Swapping residues in a nanobody against FAD synthetase 1

The target is chloroplastic FAD synthetase 1 (RIBF1) from Arabidopsis thaliana: AEGLSPVAGGIVALGKFDALHIGHRELAIQAARIGTPYLLSFVGLAEVLGWKPRAPIVAKCDRKRVLSSWASYCGNIAPVEFEIEFASVRHLNPQQFVEKLSRELRVCGVVAGENYRFGYRASGDASELVRLCKDFGISAYIINSVMDKNQVSVNTEEEDSKSKERGQVSSTRVRHALAAGDVRYVTELLGRPHRVISRTRTQDLTSKRGRISLQTSSLLNLPPGNGVYKACSLIVGDKHPISCKVIVDTSNLYIETEEERFHNSDESQEFQLLGIEFG

The starting binder is a nanobody, numbered sequentially along its chain: ELQLVESGGGLVQAGGSLTVSCAASGRTFSDYAMGWSRQAPGKERELVAGITSGGSTYYADTVKGRFTISRDNAKNTLYLQMNSLKPEDTAMYYCAARPSYWYDLSDDYDYWGQGTQVTVSG

Predicted structure:
Amino acid sequence: AEGLSPVAGGIVALGKFDALHIGHRELAIQAARIGTPYLLSFVGLAEVLGWKPRAPIVAKCDRKRVLSSWASYCGNIAPVEFEIEFASVRHLNPQQFVEKLSRELRVCGVVAGENYRFGYRASGDASELVRLCKDFGISAYIINSVMDKNQVSVNTEEEDSKSKERGQVSSTRVRHALAAGDVRYVTELLGRPHRVISRTRTQDLTSKRGRISLQTSSLLNLPPGNGVYKACSLIVGDKHPISCKVIVDTSNLYIETEEERFHNSDESQEFQLLGIEFG
Amino acid sequence: ELQLVESGGGLVQAGGSLTVSCAASGRTFSDYAMGWSRQAPGKERELVAGITSGGSTYYADTVKGRFTISRDNAKNTLYLQMNSLKPEDTAMYYCAARPSYWYDLSDDYDYWGQGTQVTVSG
């Protein structure tokens, strides 16, 4: 029997979906207006290119939760992430990549940003994507960049109503905002509070004078910069979030809460996943 | 690991010209897309110009027609020629790099230099 790819007949958004920020969400929204939305992601990039991998903005184990939260924007269909090993496509020219989308993956259409580049040495651009997709019978849709806008009280008749532009929403901007500890701005860029995931030894969840101490080496994704964060939530398993204060330093992350019992009752496991939202 | 070092910044009068450059070391320069970003005091970092490993270029609207990005793969050097400079071009200019594949040119860069200051007076 002929096997179909997991994305057959779907509309795939093309890009680097490291942050799942509001610009990435817009690509998914547009894909969902056309058909079944997928995000096509490349993995293994650092290994193939031989450079030091960076901490991800979104923990891999948390990506499905984030994408599920987009269902309300996507016609109640959460977009699904489909991963391709970069090694398998690194040598393809633009035509070969579109042929793979058409003949191997059997996608019905693609959505990409106006500045999208693809293929070996980034030789393909958005115009070439449209042309090649037409040649291979795939619809292609080019989406304008999402801009980061200030909220402005505009009640003027002239120039003095100028909005202060912050530029395009980007993963670079998210990383810089996190490093600066500006978690409110990070929330604006992501369209959600930033959630940091720790793979924590169960024994380390025991409170010592109302404080949990975690090593930053246990974090699965990028924390905000060193500082004190007073409006945070601790998520332990499926339990209701617990209000807390979080102190981030170079080696440790300290969680302070008035809750005396924050220990998950499932003590049979050596490790647990702990969520920390910076809100 | 790729290392990026910018140079050539300085003080220049409005209407003048300046070239900044970025020396890359460590890895094969020709495998990277490169770019220039800038950050003025109190403002967010802004992508100014980008160039693919194959030589295709991108410019922000605020600098289009005035700035020219170029690369010399033999010297592992990236350039930004800035003409008709305005006071609002005053900023720290950062060299940036990412792999050439599968990226929006205006999106995330993986490697950054420490920056070189450009100040436009007048």

Every structure and every change in binding described here comes from computation, not measurement.

1. The outcome of swapping the binder's Arg98 to Lys and Pro99 to Leu, both in CDR3, is no real change in predicted binding. The starting binder, our reference for now, cannot be placed reliably on the target, so there are no old contacts to compare. In the variant, Lys98 grazes the target's Trp51, while Leu99 rests against its Ala46, Leu49 and Trp51. Leucine suits such a greasy patch, but a plausible local fit need not improve the whole complex. Neither swap is kept.

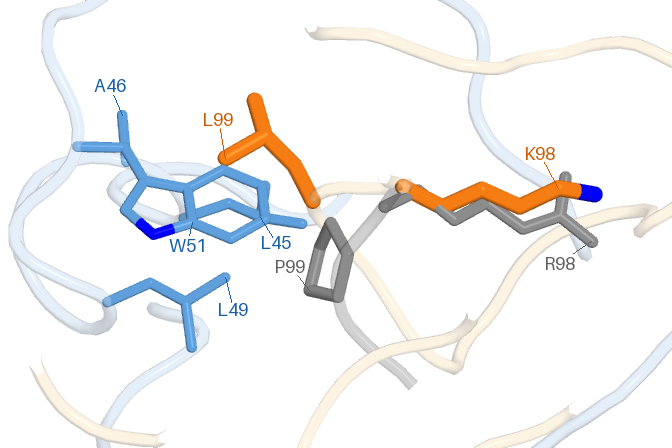
Pro99 to Leu and Arg98 to Lys, with old side chains in gray, new ones in orange, and target residues Leu45, Ala46, Leu49 and Trp51 in blue. These views use one predicted model apiece and draw its polar contacts as dashes; the description keeps to bonds found in a majority of the models.

2. Under Arg98 to Lys and Ser100 to Gly in CDR3, modelled binding is essentially unaffected. Lys98 again brushes the target's Trp51, and Gly100 forms a main-chain hydrogen bond with the backbone of target Arg121. Glycine's flexibility may allow that bond while making the loop harder to hold in one shape. The reference stays as it is.

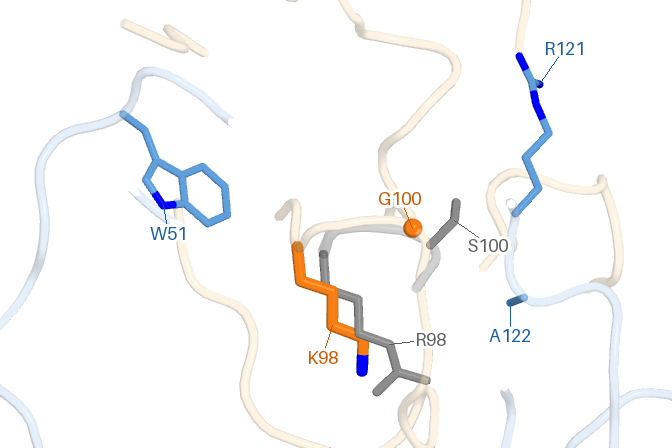
Ser100 to Gly and Arg98 to Lys, with target residues Trp51, Arg121 and Ala122.

3. With Arg98 to Lys and Ser106 to Tyr in CDR3, the binder's predicted affinity stays about where it was. Tyr106 lies against the target's Asn115 and Gln168, while Lys98 finds no lasting partner. An aromatic ring can cover polar side chains like these, but here that appears to add little, and the swaps are dropped.

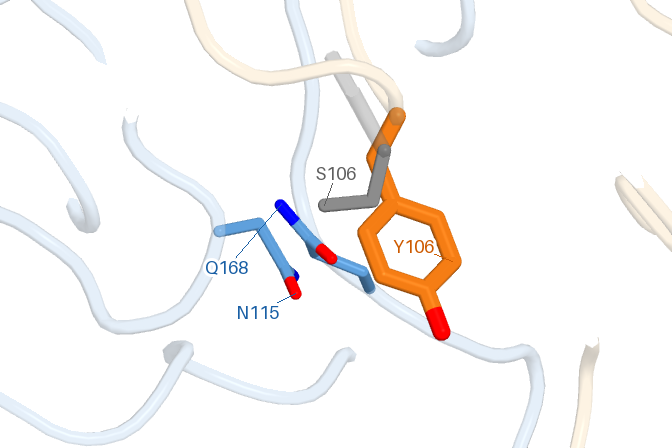
Ser106 to Tyr, with target residues Asn115 and Gln168.

4. The binder is changed by Arg98 to Gly alone, and what follows for predicted binding is a large enhancement. The complex now has a defined arrangement, yet Gly98 only skims the target's Trp51, so direct contact does not explain the gain. Removing the long, charged arginine may let CDR3 settle into a shape that fits the target. This variant becomes the reference.

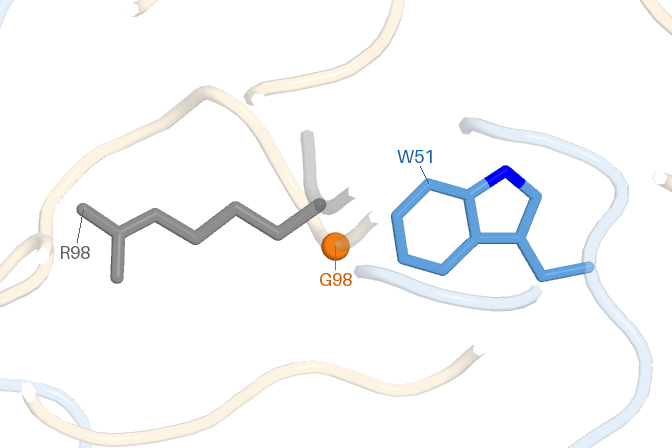
Arg98 to Gly, with target residue Trp51.

5. In silico, the affinity of the variant with Gly98 to Lys, Leu105 to Ser and Ser106 to Tyr, all in CDR3, declines sharply relative to the reference. Beforehand, Leu105 pairs its backbone with that of target Asn115 and leans on target Arg117, while Ser106 hydrogen-bonds to the target's Asn115 and Gln168. Afterwards the binder has no dependable placement. Disturbing this stretch may remove an anchor, although Lys98 could also contribute. The variant is set aside.

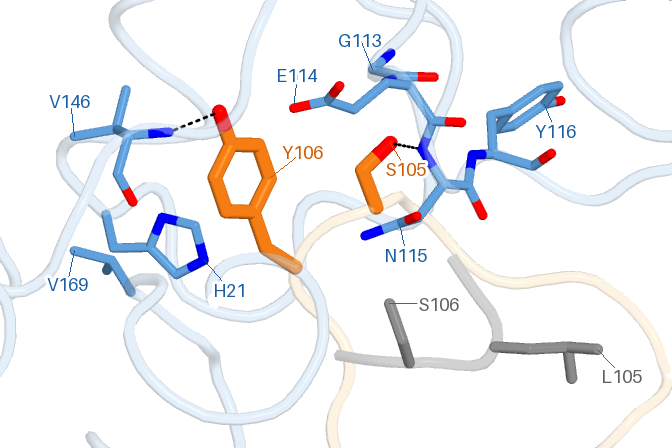
Ser106 to Tyr and Leu105 to Ser, with the old binder laid onto the new pose, among target residues including His21, Asn115, Tyr116 and Val169.

6. It seems that Gly98 to Lys and Ser106 to Pro, when placed in the reference, are strongly unfavorable to predicted binding. Again no clear binding mode emerges. Proline lacks the hydroxyl that serine can offer the target's Asn115 and Gln168, and it restricts the backbone. Either could hurt, but the effect cannot be separated from that of Lys98. Neither swap goes forward.

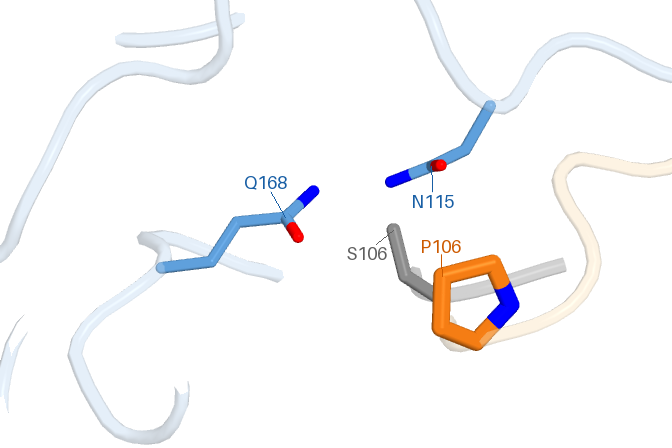
Ser106 to Pro, with target residues Asn115 and Gln168.

7. The outcome of Gly98 to Lys with Asp108 to Glu in CDR3 is a large loss of computed binding. In the reference, Asp108 forms salt bridges with the target's Lys16 and Arg54 and touches its Ser171, despite the like charge of target Asp18 nearby. The variant's position on the target is uncertain. Glutamate keeps the charge but reaches farther, which may spoil a closely spaced network, though Lys98 again clouds the reading. The reference is retained.

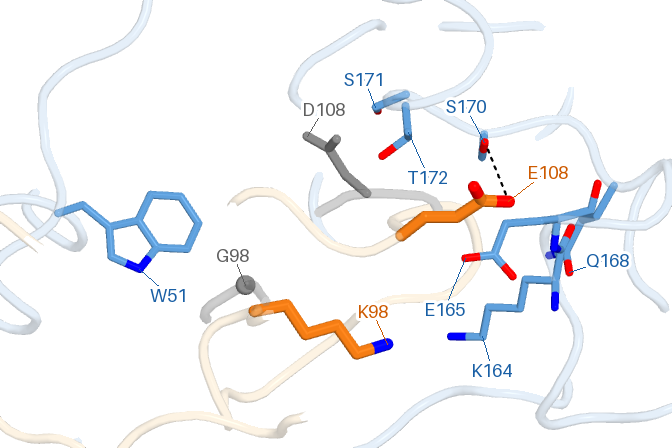
Asp108 to Glu and Gly98 to Lys, with target residues including Trp51, Ser170, Ser171 and Thr172.

8. Under Gly98 to Lys and Tyr103 to Phe in CDR3, predicted binding is worse. Phe103 keeps tyrosine's backbone bond to target Arg117 and adds contact with the target's Gly15, Lys16, Phe42 and Leu45. Lys98, like glycine, hardly reaches target Trp51. Elsewhere, the binder's Asp107 gains contacts with target Ser171 and Thr172, but its Arg45 loses a bond to target Arg173 and its Tyr58 leaves target Asn115. This mixed exchange does not clearly explain the decline, and the swaps are discarded.

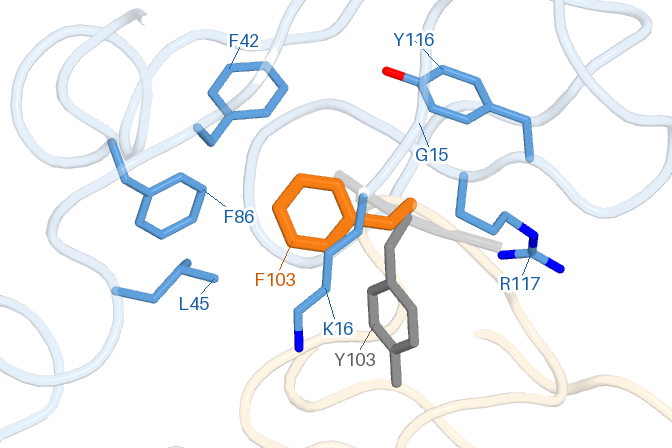
Tyr103 to Phe, with target residues including Gly15, Lys16, Phe42, Leu45 and Arg117.

9. With Gly50 to Ala in CDR2, plus Ser100 to Glu and Tyr103 to Glu in CDR3, the binder's predicted affinity rises. Position 50 has no stable contact before or after. Glu100 sits against the target's Arg121 and Ala122, which serine only brushed. Glu103 keeps the backbone bond to target Arg117 and now meets target Lys16. The binder's Tyr101 shifts from target Tyr120 to Lys16 and Leu45, and its Trp102 reaches target Arg90, although its Asp110 loses a salt bridge to target Lys16. Acidic side chains plausibly suit this basic surface, even though neither glutamate forms a salt bridge. No single swap can take the credit, and all three enter the new reference.

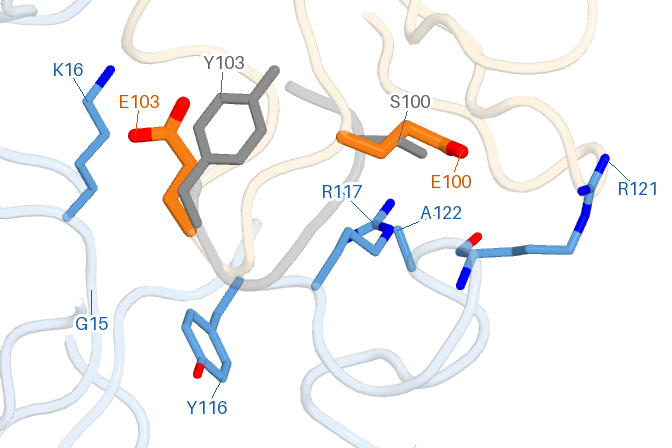
Tyr103 to Glu and Ser100 to Glu, with target residues including Lys16, Arg117, Arg121 and Ala122.

10. The binder is changed by Arg27 to Pro in CDR1 and by Tyr101 to Asp, Leu105 to Tyr and Tyr111 to Met in CDR3. What follows for modelled binding is severe impairment. Pro27 loses arginine's hydrogen bonds to the target backbone at Leu49 and Gly50. Asp101 gains a salt bridge with target Lys16 and still touches Leu45, but gives up tyrosine's contact with Leu49. Tyr105 keeps leucine's contacts and adds a hydrogen bond to target Arg117, while Met111 stays on target Trp51. The binder's Thr57, Ser106 and Asp107 all lose hydrogen bonds. A charge in place of a ring beside the target's leucines may cost more than the salt bridge returns, but any of the four swaps could be responsible. None is kept.

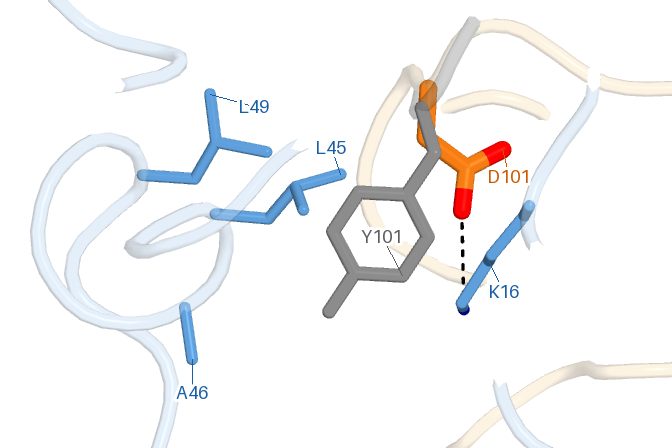
Tyr101 to Asp, with target residues Lys16, Leu45, Ala46 and Leu49.

11. In silico, the affinity of the variant with Arg27 to Phe in CDR1, Ser53 to Tyr in CDR2, and Gly98 to Lys and Tyr109 to Phe in CDR3 improves slightly over the reference. Phe27 gives up the bonds to target Leu49 and Gly50, and Lys98 loses glycine's faint touch on target Trp51. Tyr53, like serine, only grazes target Arg121. Phe109 preserves the hydrogen bonds to target Arg54 and Thr172, which use its backbone and need no hydroxyl. These contacts do not explain the small gain, but the result shows that glycine at 98 is not essential in this setting. The variant becomes the reference.

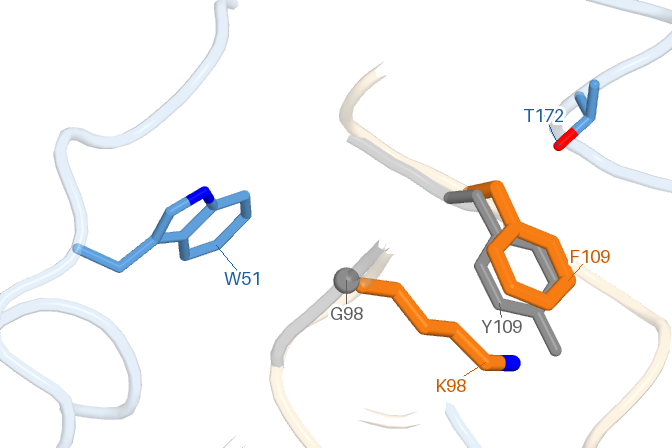
Tyr109 to Phe and Gly98 to Lys, with target residues Trp51 and Thr172.

12. It seems that Tyr58 to Thr in CDR2 and Tyr101 to Met in CDR3, when placed in the reference, are inconsequential for predicted binding. Position 58 trades contact with the target's Asn115 and Gln168 for a hydrogen bond to Asn115. Met101 loses tyrosine's hydrogen bond to target Lys16, but still nestles against the target's Lys16, Leu45 and Phe86 and adds its Phe42. This suggests that nonpolar bulk can stand in for the ring, although the two swaps might offset each other. The reference is unchanged.

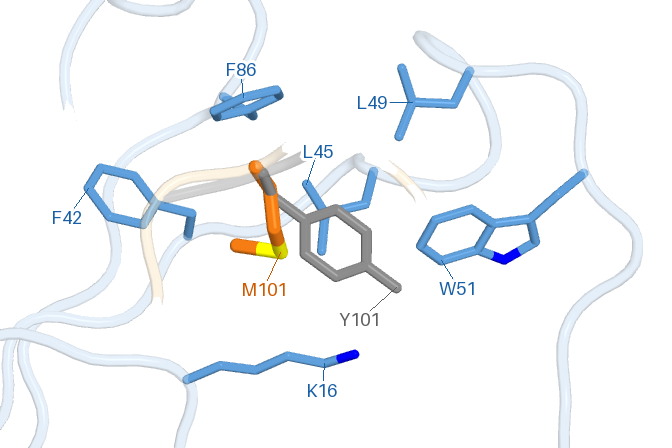
Tyr101 to Met, with target residues including Lys16, Phe42, Leu45 and Phe86.

13. The outcome of Lys98 to Gly, Glu100 to Ser and Glu103 to Tyr in CDR3 is a loss of predicted binding. Gly98 regains a light touch on target Trp51. Ser100 bonds to the backbone of target Ala122 instead of resting against it and Arg121, while Tyr103 keeps the contacts with target Lys16 and Arg117 and adds Gly15. The binder's Asp110 recovers its salt bridge to target Lys16, but its Asp108 loses one to target Arg175 and its Trp102 parts from target Arg90. Read with variant 9, this supports the inference that one or both glutamates help. The swaps are not adopted.

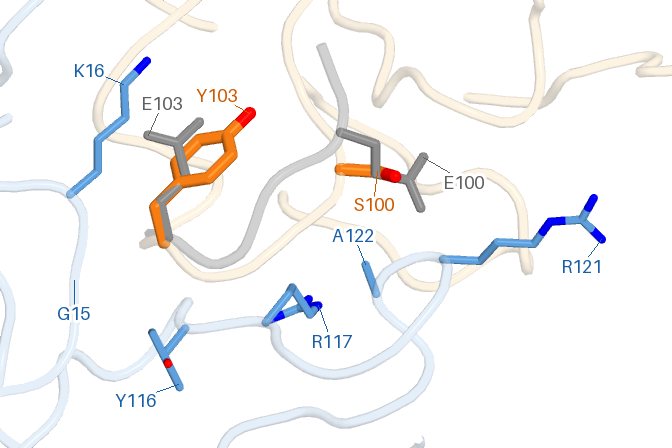
Glu103 to Tyr and Glu100 to Ser, with target residues including Gly15, Lys16, Arg117 and Arg121.

14. Under Tyr53 to Arg in CDR2 and Asp104 to Phe in CDR3, computed binding is far worse. In the reference, Tyr53 lies just within reach of target Arg121 and Asp104 sits against target Asn115, whereas the variant has no trustworthy placement. Both swaps make the binder more positive against a basic surface, and phenylalanine may also crowd the loop, though these remain inferences. The reference stands.

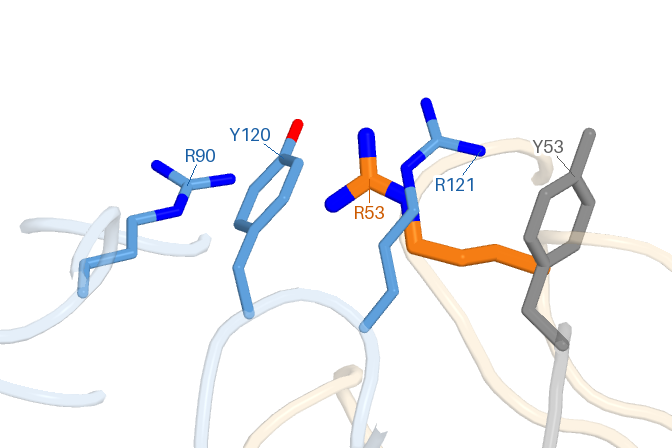
Tyr53 to Arg, with target residues Arg90, Tyr120 and Arg121.

The best design overall is variant 11, which differs from the start by Arg27 to Phe, Gly50 to Ala, Ser53 to Tyr, Arg98 to Lys, Ser100 to Glu, Tyr103 to Glu and Tyr109 to Phe. It is predicted to bind far better than the starting binder, with moderate confidence in the modelled interface.

Its sequence is: ELQLVESGGGLVQAGGSLTVSCAASGFTFSDYAMGWSRQAPGKERELVAAITYGGSTYYADTVKGRFTISRDNAKNTLYLQMNSLKPEDTAMYYCAAKPEYWEDLSDDFDYWGQGTQVTVSG

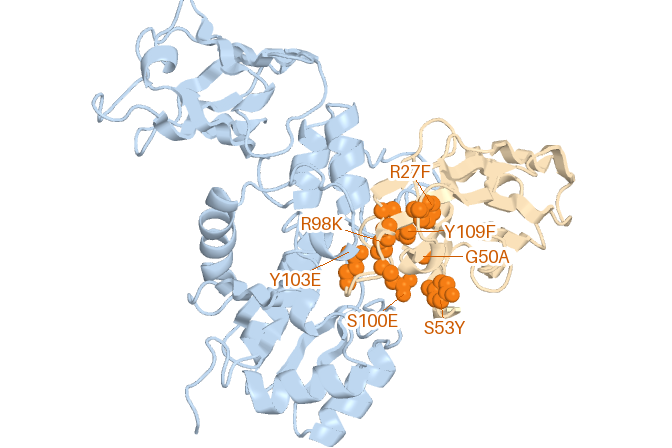
The whole final complex, with the target in pale blue, the binder in pale orange, and side chains that differ from the start as orange spheres.

Against this target, the predictions favor an acidic CDR3 with large nonpolar anchors. The binder's Trp102, never swapped, occupies a pocket that includes the target's Phe42, Phe86, Val89, Phe97 and Phe118. Beside it, binder position 101 appears to suit tyrosine or methionine, while Pro99 and Tyr111 cover target Trp51. The binder's Glu100 and Glu103 face target Arg121 and Lys16, its Asp108 bridges to target Lys16, Arg54 and Arg175, and its Asp31 and Asp110 add further salt bridges. Short polar side chains seem to fit at binder positions 106 and 107, where serine bonds to target Gln168 and aspartate to target His21, His24 and Ser171. Backbone hydrogen bonds from binder positions 103, 105, 107 and 109 suggest that loop shape matters too.

The predictions argue against Arg98 in the starting loop, where glycine does far better, whereas the tolerance for lysine appears to depend on the rest of the binder. They also disfavor the combinations that replace Leu105 or Ser106 in the settled loop, lengthen Asp108, put aspartate at 101, or strip acidic residues from CDR3, although none of those swaps is tested alone.